The target was an Ig-like C2-type domain of human myomesin-3.

Target sequence: PYFERPLQWKVTEDCQVQLTCKVTNTKKETRFQWFFQRAEMPDGQYDPETGTGLLCIEELSKKDKGIYRAMVSDDRGEDDTILDLT

Starting nanobody (VHH), numbered sequentially along the chain: EVQLQASGGGLVQAGGSLRLSCAASGRTSSILTSAWFRQAPGKEREFVTAISASGLLTSYTDSVKGRFTISRDNAKNTVYLEMNSLKPEDTAVYYCATDTTGDGFGVEDEDDYNYWGQGTQVTVSS

In silico complex, binder last:
């Protein structure tokens, strides 16, 4: 699997920052993981039907600044994408 | 409805500087992201830089990093592009654009912007 669209930021009405990405070449066993500052984030969303990863930060503060990573993997390999929010 | 007026373009020698302005009017409180795009003669329009409405987040295309700075003055509803160390390759019409919907995946795709200014010509002579 690999990222068709790397992590990017966006602003929406509800999210001062929304992080988005898109994965392709996935299969049933493919895993998707979100990380912030090297710690796994269970709160991030992933839709396996569309391959879309999404993380909403409603109010951006100092503690939300840092390095975000999305990782996708299965038995064929892995890929990641990183966004530095500073 | 949002209206955008870009200005500040001109002719400058390589190594010089220019400051572009994009003044917004109308429903300016709906603006979520503002961006600059540019189109050189015979080329497709390309992303240059974007800034969030809060001013806290910015992005730059690789070819302008370290030379261009985007900023905003919310009291004046105006976004600025400070261009330094200009190169002949920076010659283009520069367009400002805004996103008021938040649809799409990011800030670098021109299709994610629903309001556009007329553009201002920047010409950098060698």
């Amino acid at each position: 699997p690999y990222f068709e669209r790397p992590l990017q930021w966006k602003v929406t009405e509800d999210c001062q920052v929304q992080l988005t990405c898109k994965v392709t070449n996935t299969k049933k066993e493919t895993r998707f993981q979100w990380f912030f500052q090297r710690a796994e984030m269970p709160d991030g969303q992933y839709d396996p039907e569309t391959g879309t990863g999404l993380l909403c930060i409603e109010e951006l503060s100092k503690k939300d600044k840092g390095i975000y990573r999305a990782m996708v993997s299965d038995d064929r390999g892995e890929d990641d994408t990183i966004l530095d929010l500073t | 409805e949002v209206q955008l007026q870009a200005s500040g373009g001109g002719l400058v020698q390589a190594g010089g500087s220019l400051r572009l302005s994009c003044a917004a009017s109308g429903r300016t409180s709906s603006i979520l992201t503002s961006a600059w795009f540019r189109q050189a003669p015979g080329k497709e329009r390309e992303f240059v830089t974007a800034i969030s409405a809060s001013g806290l987040l910015t992005s730059y295309t690789d070819s302008v990093k370290g030379r261009f700075t985007i900023s905003r003055d919310n009291a004046k509803n105006t976004v600025y592009l400070e261009m330094n160390s200009l190169k002949p390759e920076d010659t283009a019409v520069y367009y400002c654009a805004t996103d008021t919907t938040g649809d799409g995946f990011g800030v670098e795709d021109e299709d994610d912007y629903n309001y556009w200014g007329q553009g201002t010509q920047v010409t950098v002579s060698s």

Every structure and outcome described here was predicted by computation, and none was measured.

The first candidate carried S59E in the nanobody's CDR2, and predicted affinity stayed about level. Serine had hydrogen-bonded to W9, on a strand of the target. Glutamate kept that bond and also lay against the tryptophan. Elsewhere in the binder, G102 gained a backbone hydrogen bond to target K10, while T33 lost contact with W9. The starting design remained the incumbent.

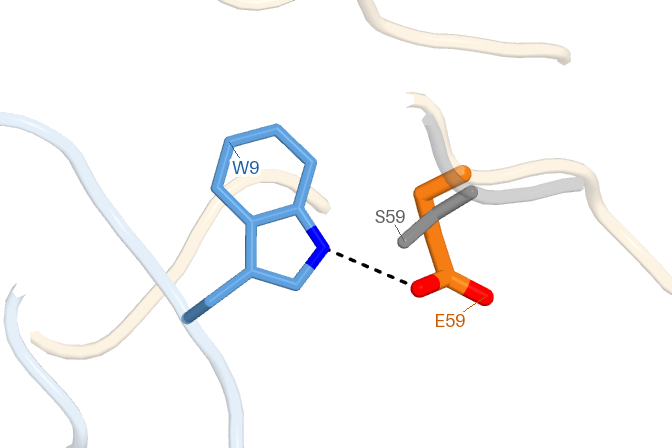
S59E beside target W9, with the old side chain in gray, the new one in orange and the target's residue in blue. Only one of the repeated predictions is pictured each time, with dashes for its possible hydrogen bonds; a bond that most other predictions lack is treated as absent in the text.

I51P, also in CDR2, was predicted to diminish binding greatly and was dropped. The isoleucine had only grazed target W9, yet with proline the model could not place the nanobody reliably. Proline restricts the backbone and lacks an amide hydrogen, so it may have distorted the segment that presents neighbouring S52 to W9.

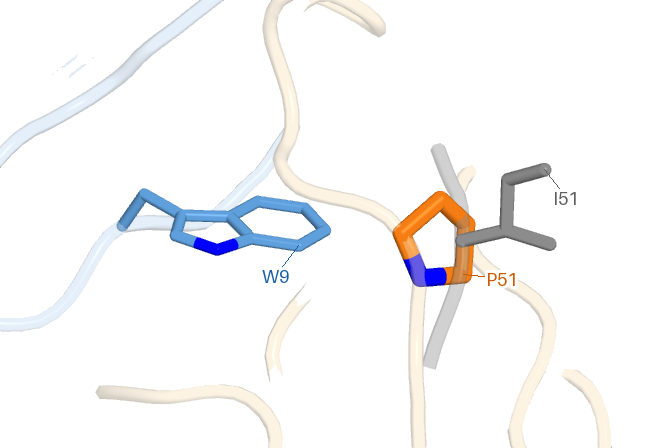
I51P near target W9, with the variant laid onto the earlier design's pose.

With L32I in CDR1, the calculation showed no real preference, and the incumbent stayed. Leucine had rested against V11 and T12 in a target loop, whereas its isomer reached only V11. Binder L56 also lost its contact with target L60. Neither contact appeared essential.

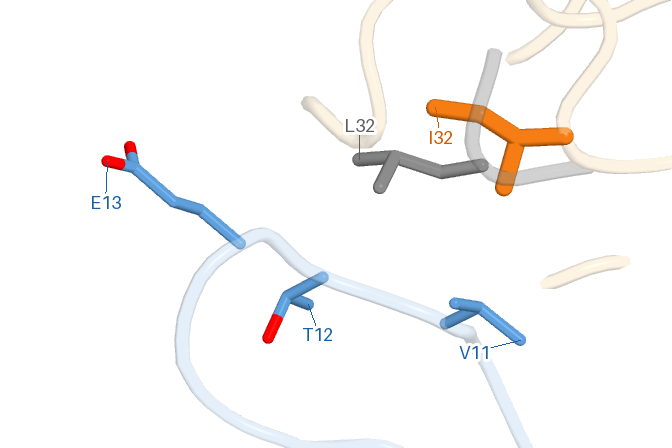
L32I with target V11, T12 and E13.

G104K, in CDR3, was expected to hurt and was set aside. Glycine had made only a glancing contact with target K10, and the lysine variant had no dependable modelled position. A long, positively charged side chain may have been unwelcome so near the target's own lysine, though there were no contacts with which to check this.

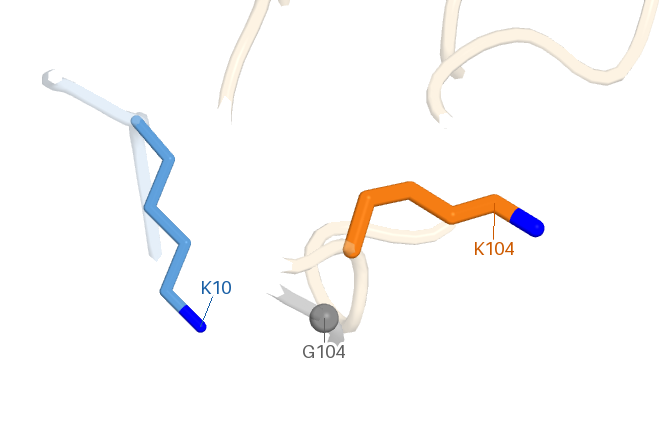
G104K near target K10.

G104S, at the same position, left predicted binding essentially unchanged. Serine made a backbone hydrogen bond to target K10, as did binder G102, and V107 settled against that lysine. In exchange, K10 lost its salt bridge with D99 and its backbone hydrogen bond with D103. The position evidently had room for a small neutral side chain, but the edit was not kept.

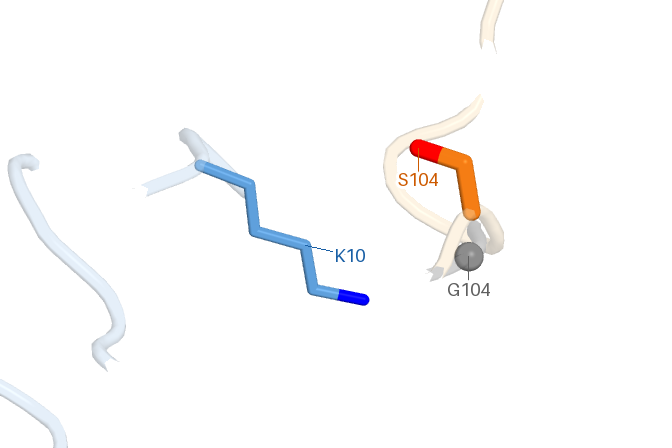
G104S beside target K10.

By the model, the candidate with G106I in CDR3 was far less likely to bind, and it was discarded. Glycine had formed a backbone hydrogen bond to target K10, while the isoleucine variant yielded no trustworthy complex. Isoleucine branches right next to the backbone and cannot hydrogen-bond through its side chain, and either property might have suited this spot poorly.

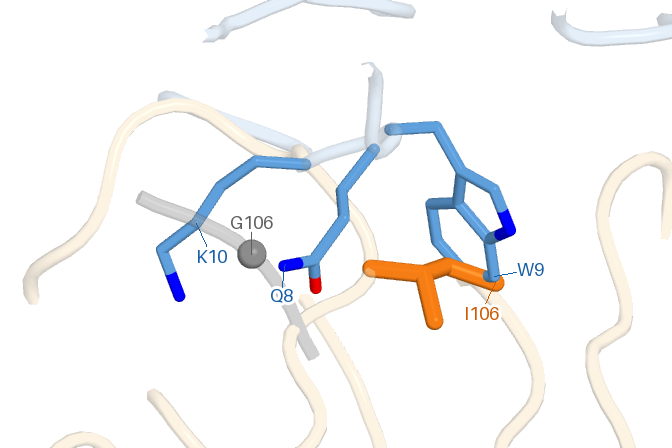
G106I near target Q8, W9 and K10, with the variant laid onto the earlier design's pose.

D99E in CDR3 was expected neither to help nor to hurt, so the incumbent held. Aspartate had formed a salt bridge with target K10. The longer glutamate gave this up despite its identical charge and merely brushed V11. Binder G102 and G104 picked up backbone hydrogen bonds to K10, which may have compensated.

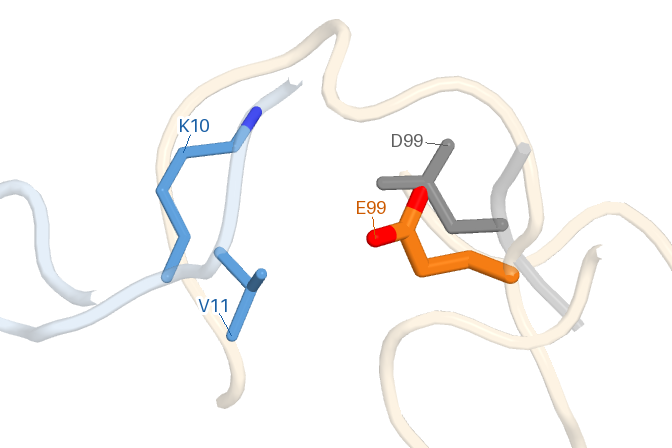
D99E with target K10 and V11.

Predicted affinity rose with L56Y in CDR2, and this candidate became the incumbent. Leucine had touched L60 in a target loop. Tyrosine lay against both L60 and K65 and made a backbone hydrogen bond to K65. In CDR3, G102 and G104 gained backbone hydrogen bonds to target K10 and V107 came to rest on it, while the D99 salt bridge disappeared. An aromatic ring can cover both a leucine and the hydrocarbon stem of a lysine, but with so much shifting elsewhere, the gain could not be assigned to the ring itself.

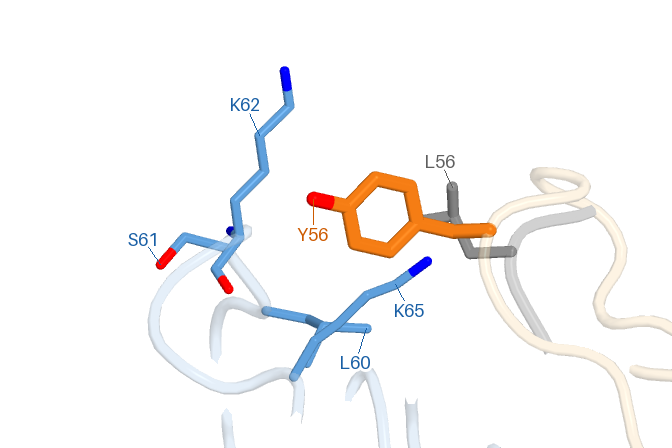
L56Y with target L60, S61, K62 and K65.

D112S in CDR3 was predicted to boost binding and was carried forward together with L56Y. In the incumbent, the aspartate had formed a salt bridge with target K10, whereas serine made no lasting contact with the target. Binder D109 gained a hydrogen bond to target Q8, and D103 lost its backbone bond to K10. These contacts did not readily explain the improvement. One possibility was that removing a charge from the acidic run of E108 to D112 let the loop settle more comfortably.

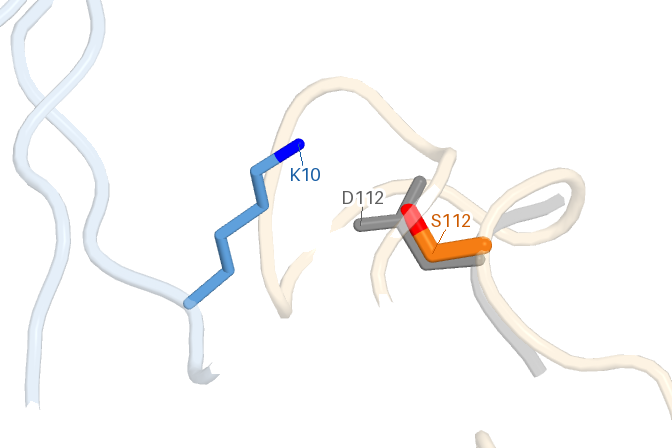
D112S near target K10.

The calculation disfavored D109L, in the same loop, and it was not adopted. This aspartate had held a salt bridge with target R5 and a hydrogen bond to Q8. Leucine could form neither and only skimmed the two residues, and binder F105 lost contact with Q8 as well. Unlike the charge at 112, this one seemed to be doing useful work.

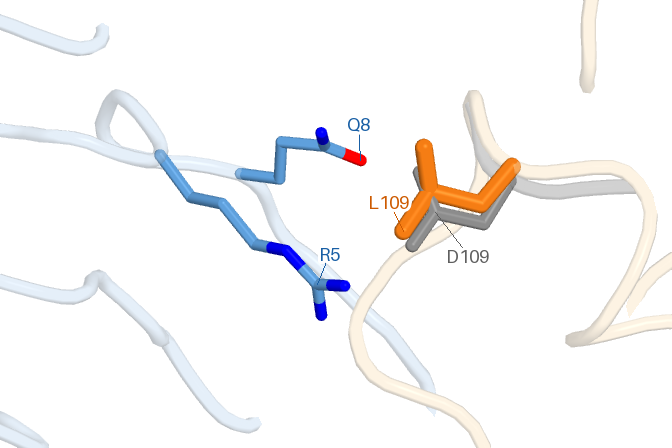
D109L with target R5 and Q8.

L32Y in CDR1 made no appreciable difference to predicted affinity and was left behind. Tyrosine kept leucine's contacts with target V11 and T12 and extended to E13. Taken with the isoleucine result, this suggested that covering a little more or less of this target loop mattered little.

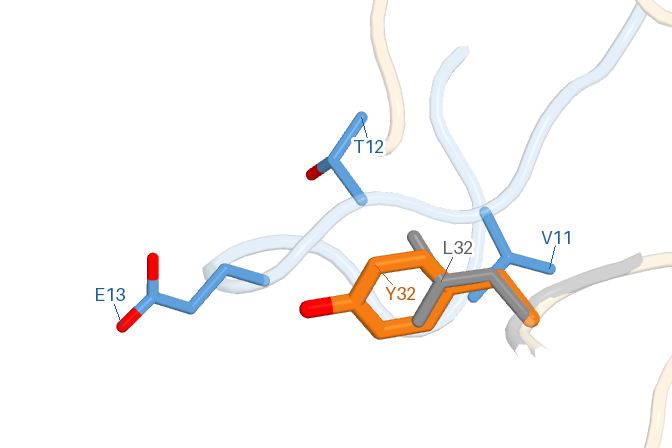
L32Y with target V11, T12 and E13.

Y56L, which restored the original CDR2 residue, was about as likely to bind as the incumbent, by the model. Tyrosine had lain against target L60 and K65. Leucine touched L60 and made a backbone hydrogen bond to K65. With D112S present, the ring thus appeared dispensable, so its earlier advantage may have depended on the rest of the design. The incumbent kept Y56.

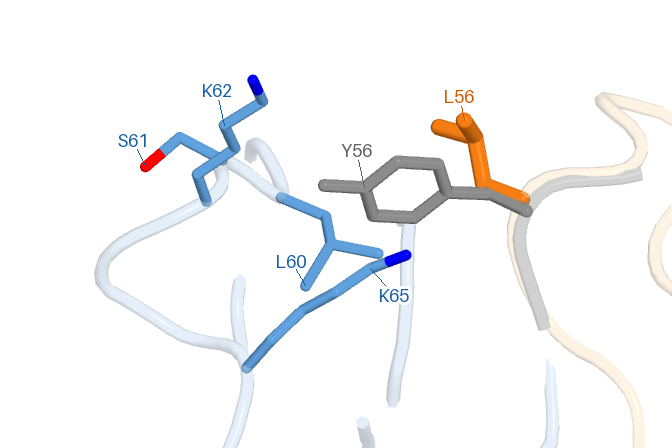
Y56L with target L60, S61, K62 and K65.

For F105Y in CDR3, predicted binding again held steady. Phenylalanine had spread across target R5, Q8, T20, C21 and K22, with a backbone hydrogen bond to T20. Tyrosine kept this packing except at K22 and hydrogen-bonded to the backbone of R5, P6 and T20. Binder Y56 also gained contact with target S61 and a hydrogen bond to the backbone of K62. The added bonds brought no net benefit, perhaps because polar groups must shed water to form them, and F105 stayed.

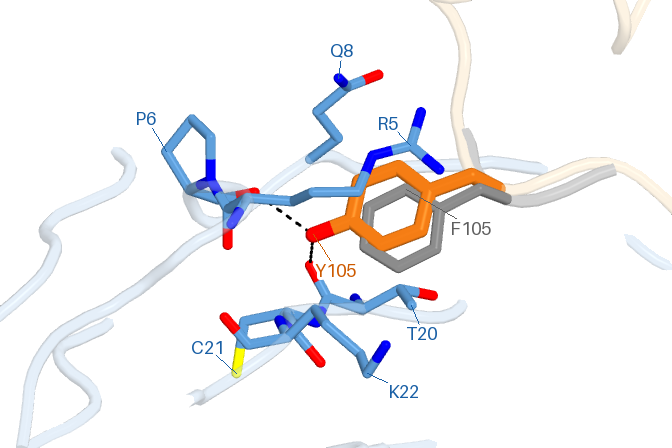
F105Y with target R5, P6, Q8, T20, C21 and K22.

With F105M, predicted affinity fell, and the edit was rejected. Methionine preserved the backbone hydrogen bond to target T20 but lay only against R5, giving up the ring's packing with Q8, T20, C21 and K22. Binder D109 also lost its hydrogen bond to Q8. Since tyrosine had been tolerated, this stretch of strand surface seemed to prefer a broad, flat ring to a slender, flexible chain.

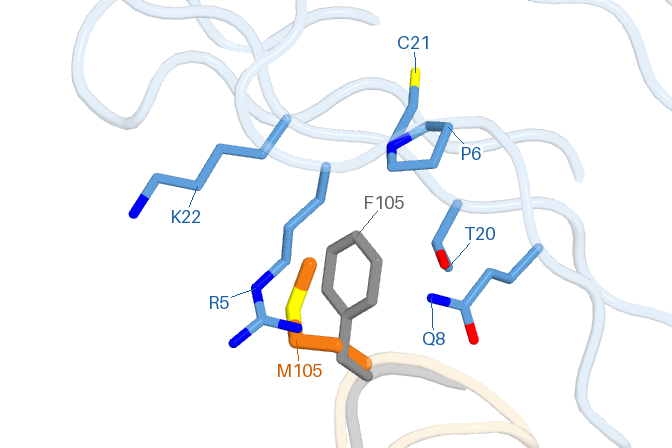
F105M with target R5, P6, Q8, T20, C21 and K22.

E108H in CDR3 was expected to hurt, and the incumbent was retained. Both glutamate and histidine lay against target Q8 and made a backbone hydrogen bond to it, so the contacts did not account for the decline. The negative charge may have been useful at longer range, on a face bearing R5 and K10.

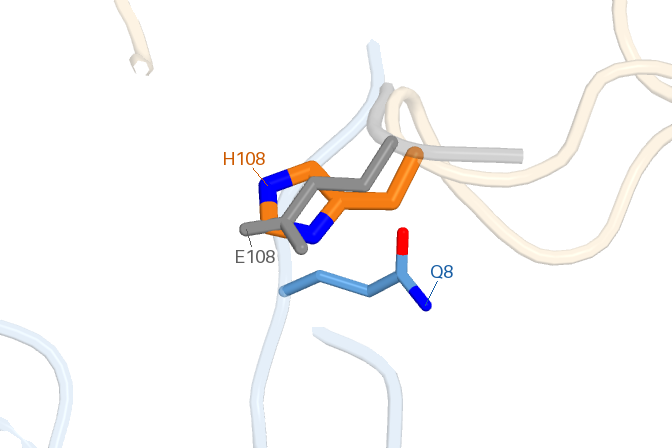
E108H beside target Q8.

Y56G in CDR2 was neither favored nor disfavored by the calculation. Removing the side chain abolished the packing against target L60 and K65, leaving a backbone hydrogen bond to K65. As with leucine, this implied that the side chain at 56 contributed little at this stage. Tyrosine nevertheless remained in the incumbent.

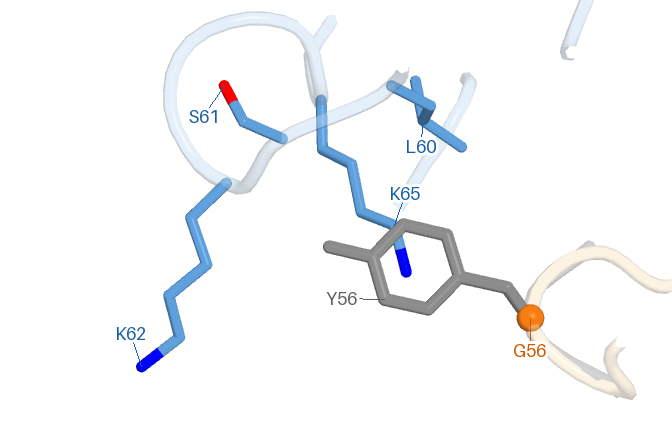
Y56G with target L60, S61, K62 and K65.

G106Q in CDR3 was predicted to boost binding and became part of the incumbent. Glycine had by then been only loosely in touch with target Q8, W9 and K10. Glutamine hydrogen-bonded to R5, Q8 and T20, reached the backbone of P6 and T20, and lay against R5 and Q8. Elsewhere in the binder, A50 gained contact with W9, T58 formed a backbone hydrogen bond to it, and D99 recovered its salt bridge with K10. L57 lost contact with L60, F105 lost contact with Q8, and V107 gave up a bond between its backbone and that of W9.

Glutamine leaves the backbone unbranched and ends in an amide that both donates and accepts hydrogen bonds, which plausibly suited this polar patch. Size alone was therefore unlikely to explain the isoleucine result, although that edit had been made on the starting design.

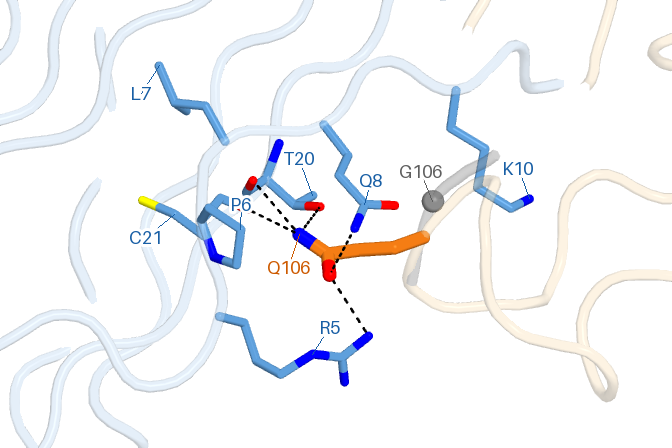
G106Q with target R5, P6, L7, Q8, K10, T20 and C21.

The best design overall carried L56Y/G106Q/D112S. Its predicted affinity was far above that of the starting nanobody, and its interface was modelled with confidence.

Final sequence: EVQLQASGGGLVQAGGSLRLSCAASGRTSSILTSAWFRQAPGKEREFVTAISASGYLTSYTDSVKGRFTISRDNAKNTVYLEMNSLKPEDTAVYYCATDTTGDGFQVEDEDSYNYWGQGTQVTVSS

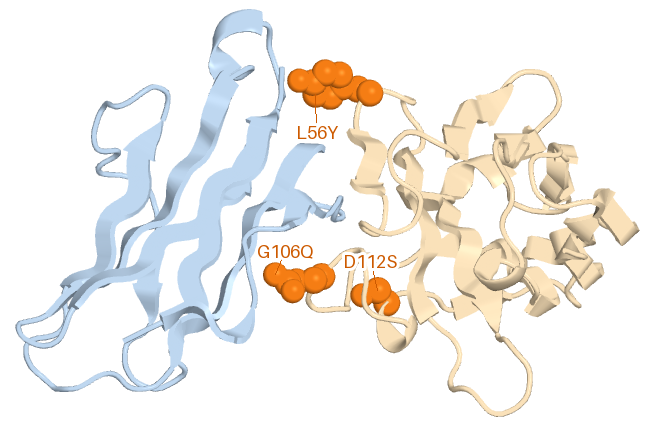
The whole final complex, with the target in pale blue, the binder in pale orange and the side chains that differ from the start as orange spheres.

Overall, the predictions favored a binder whose CDR3 engaged the target's strand residues R5, Q8, K10 and T20. They preferred an aromatic ring at binder position 105, either phenylalanine or tyrosine, and glutamine at 106 to hydrogen-bond with R5, Q8 and T20. They also favored keeping the acids at 108 and 109, the latter paired with R5, while neutral serine did better than aspartate at 112. In the final model, target K10 was held by D99 and by backbone bonds at G102 and G104, though the D99 salt bridge appeared replaceable and 104 also accepted serine.

Target W9 formed the other centre of the modelled interface, surrounded by binder T33, A50, S52, L57, S59 and V107, with a backbone hydrogen bond from T58. Most of these side chains were small or aliphatic and were never varied, so their individual importance remained untested. The contacts with the target's loops were more forgiving: position 32 accepted leucine, isoleucine or tyrosine, and once D112S was present, 56 accepted tyrosine, leucine or glycine.

The calculations argued most strongly against proline at 51 and isoleucine at 106, and also against lysine at 104, methionine at 105, histidine at 108 and leucine at 109. Extra contacts alone often left predicted binding unchanged, and what the model appeared to favor was CDR3 side chains matched in shape and polarity to the patch around target R5, Q8 and T20.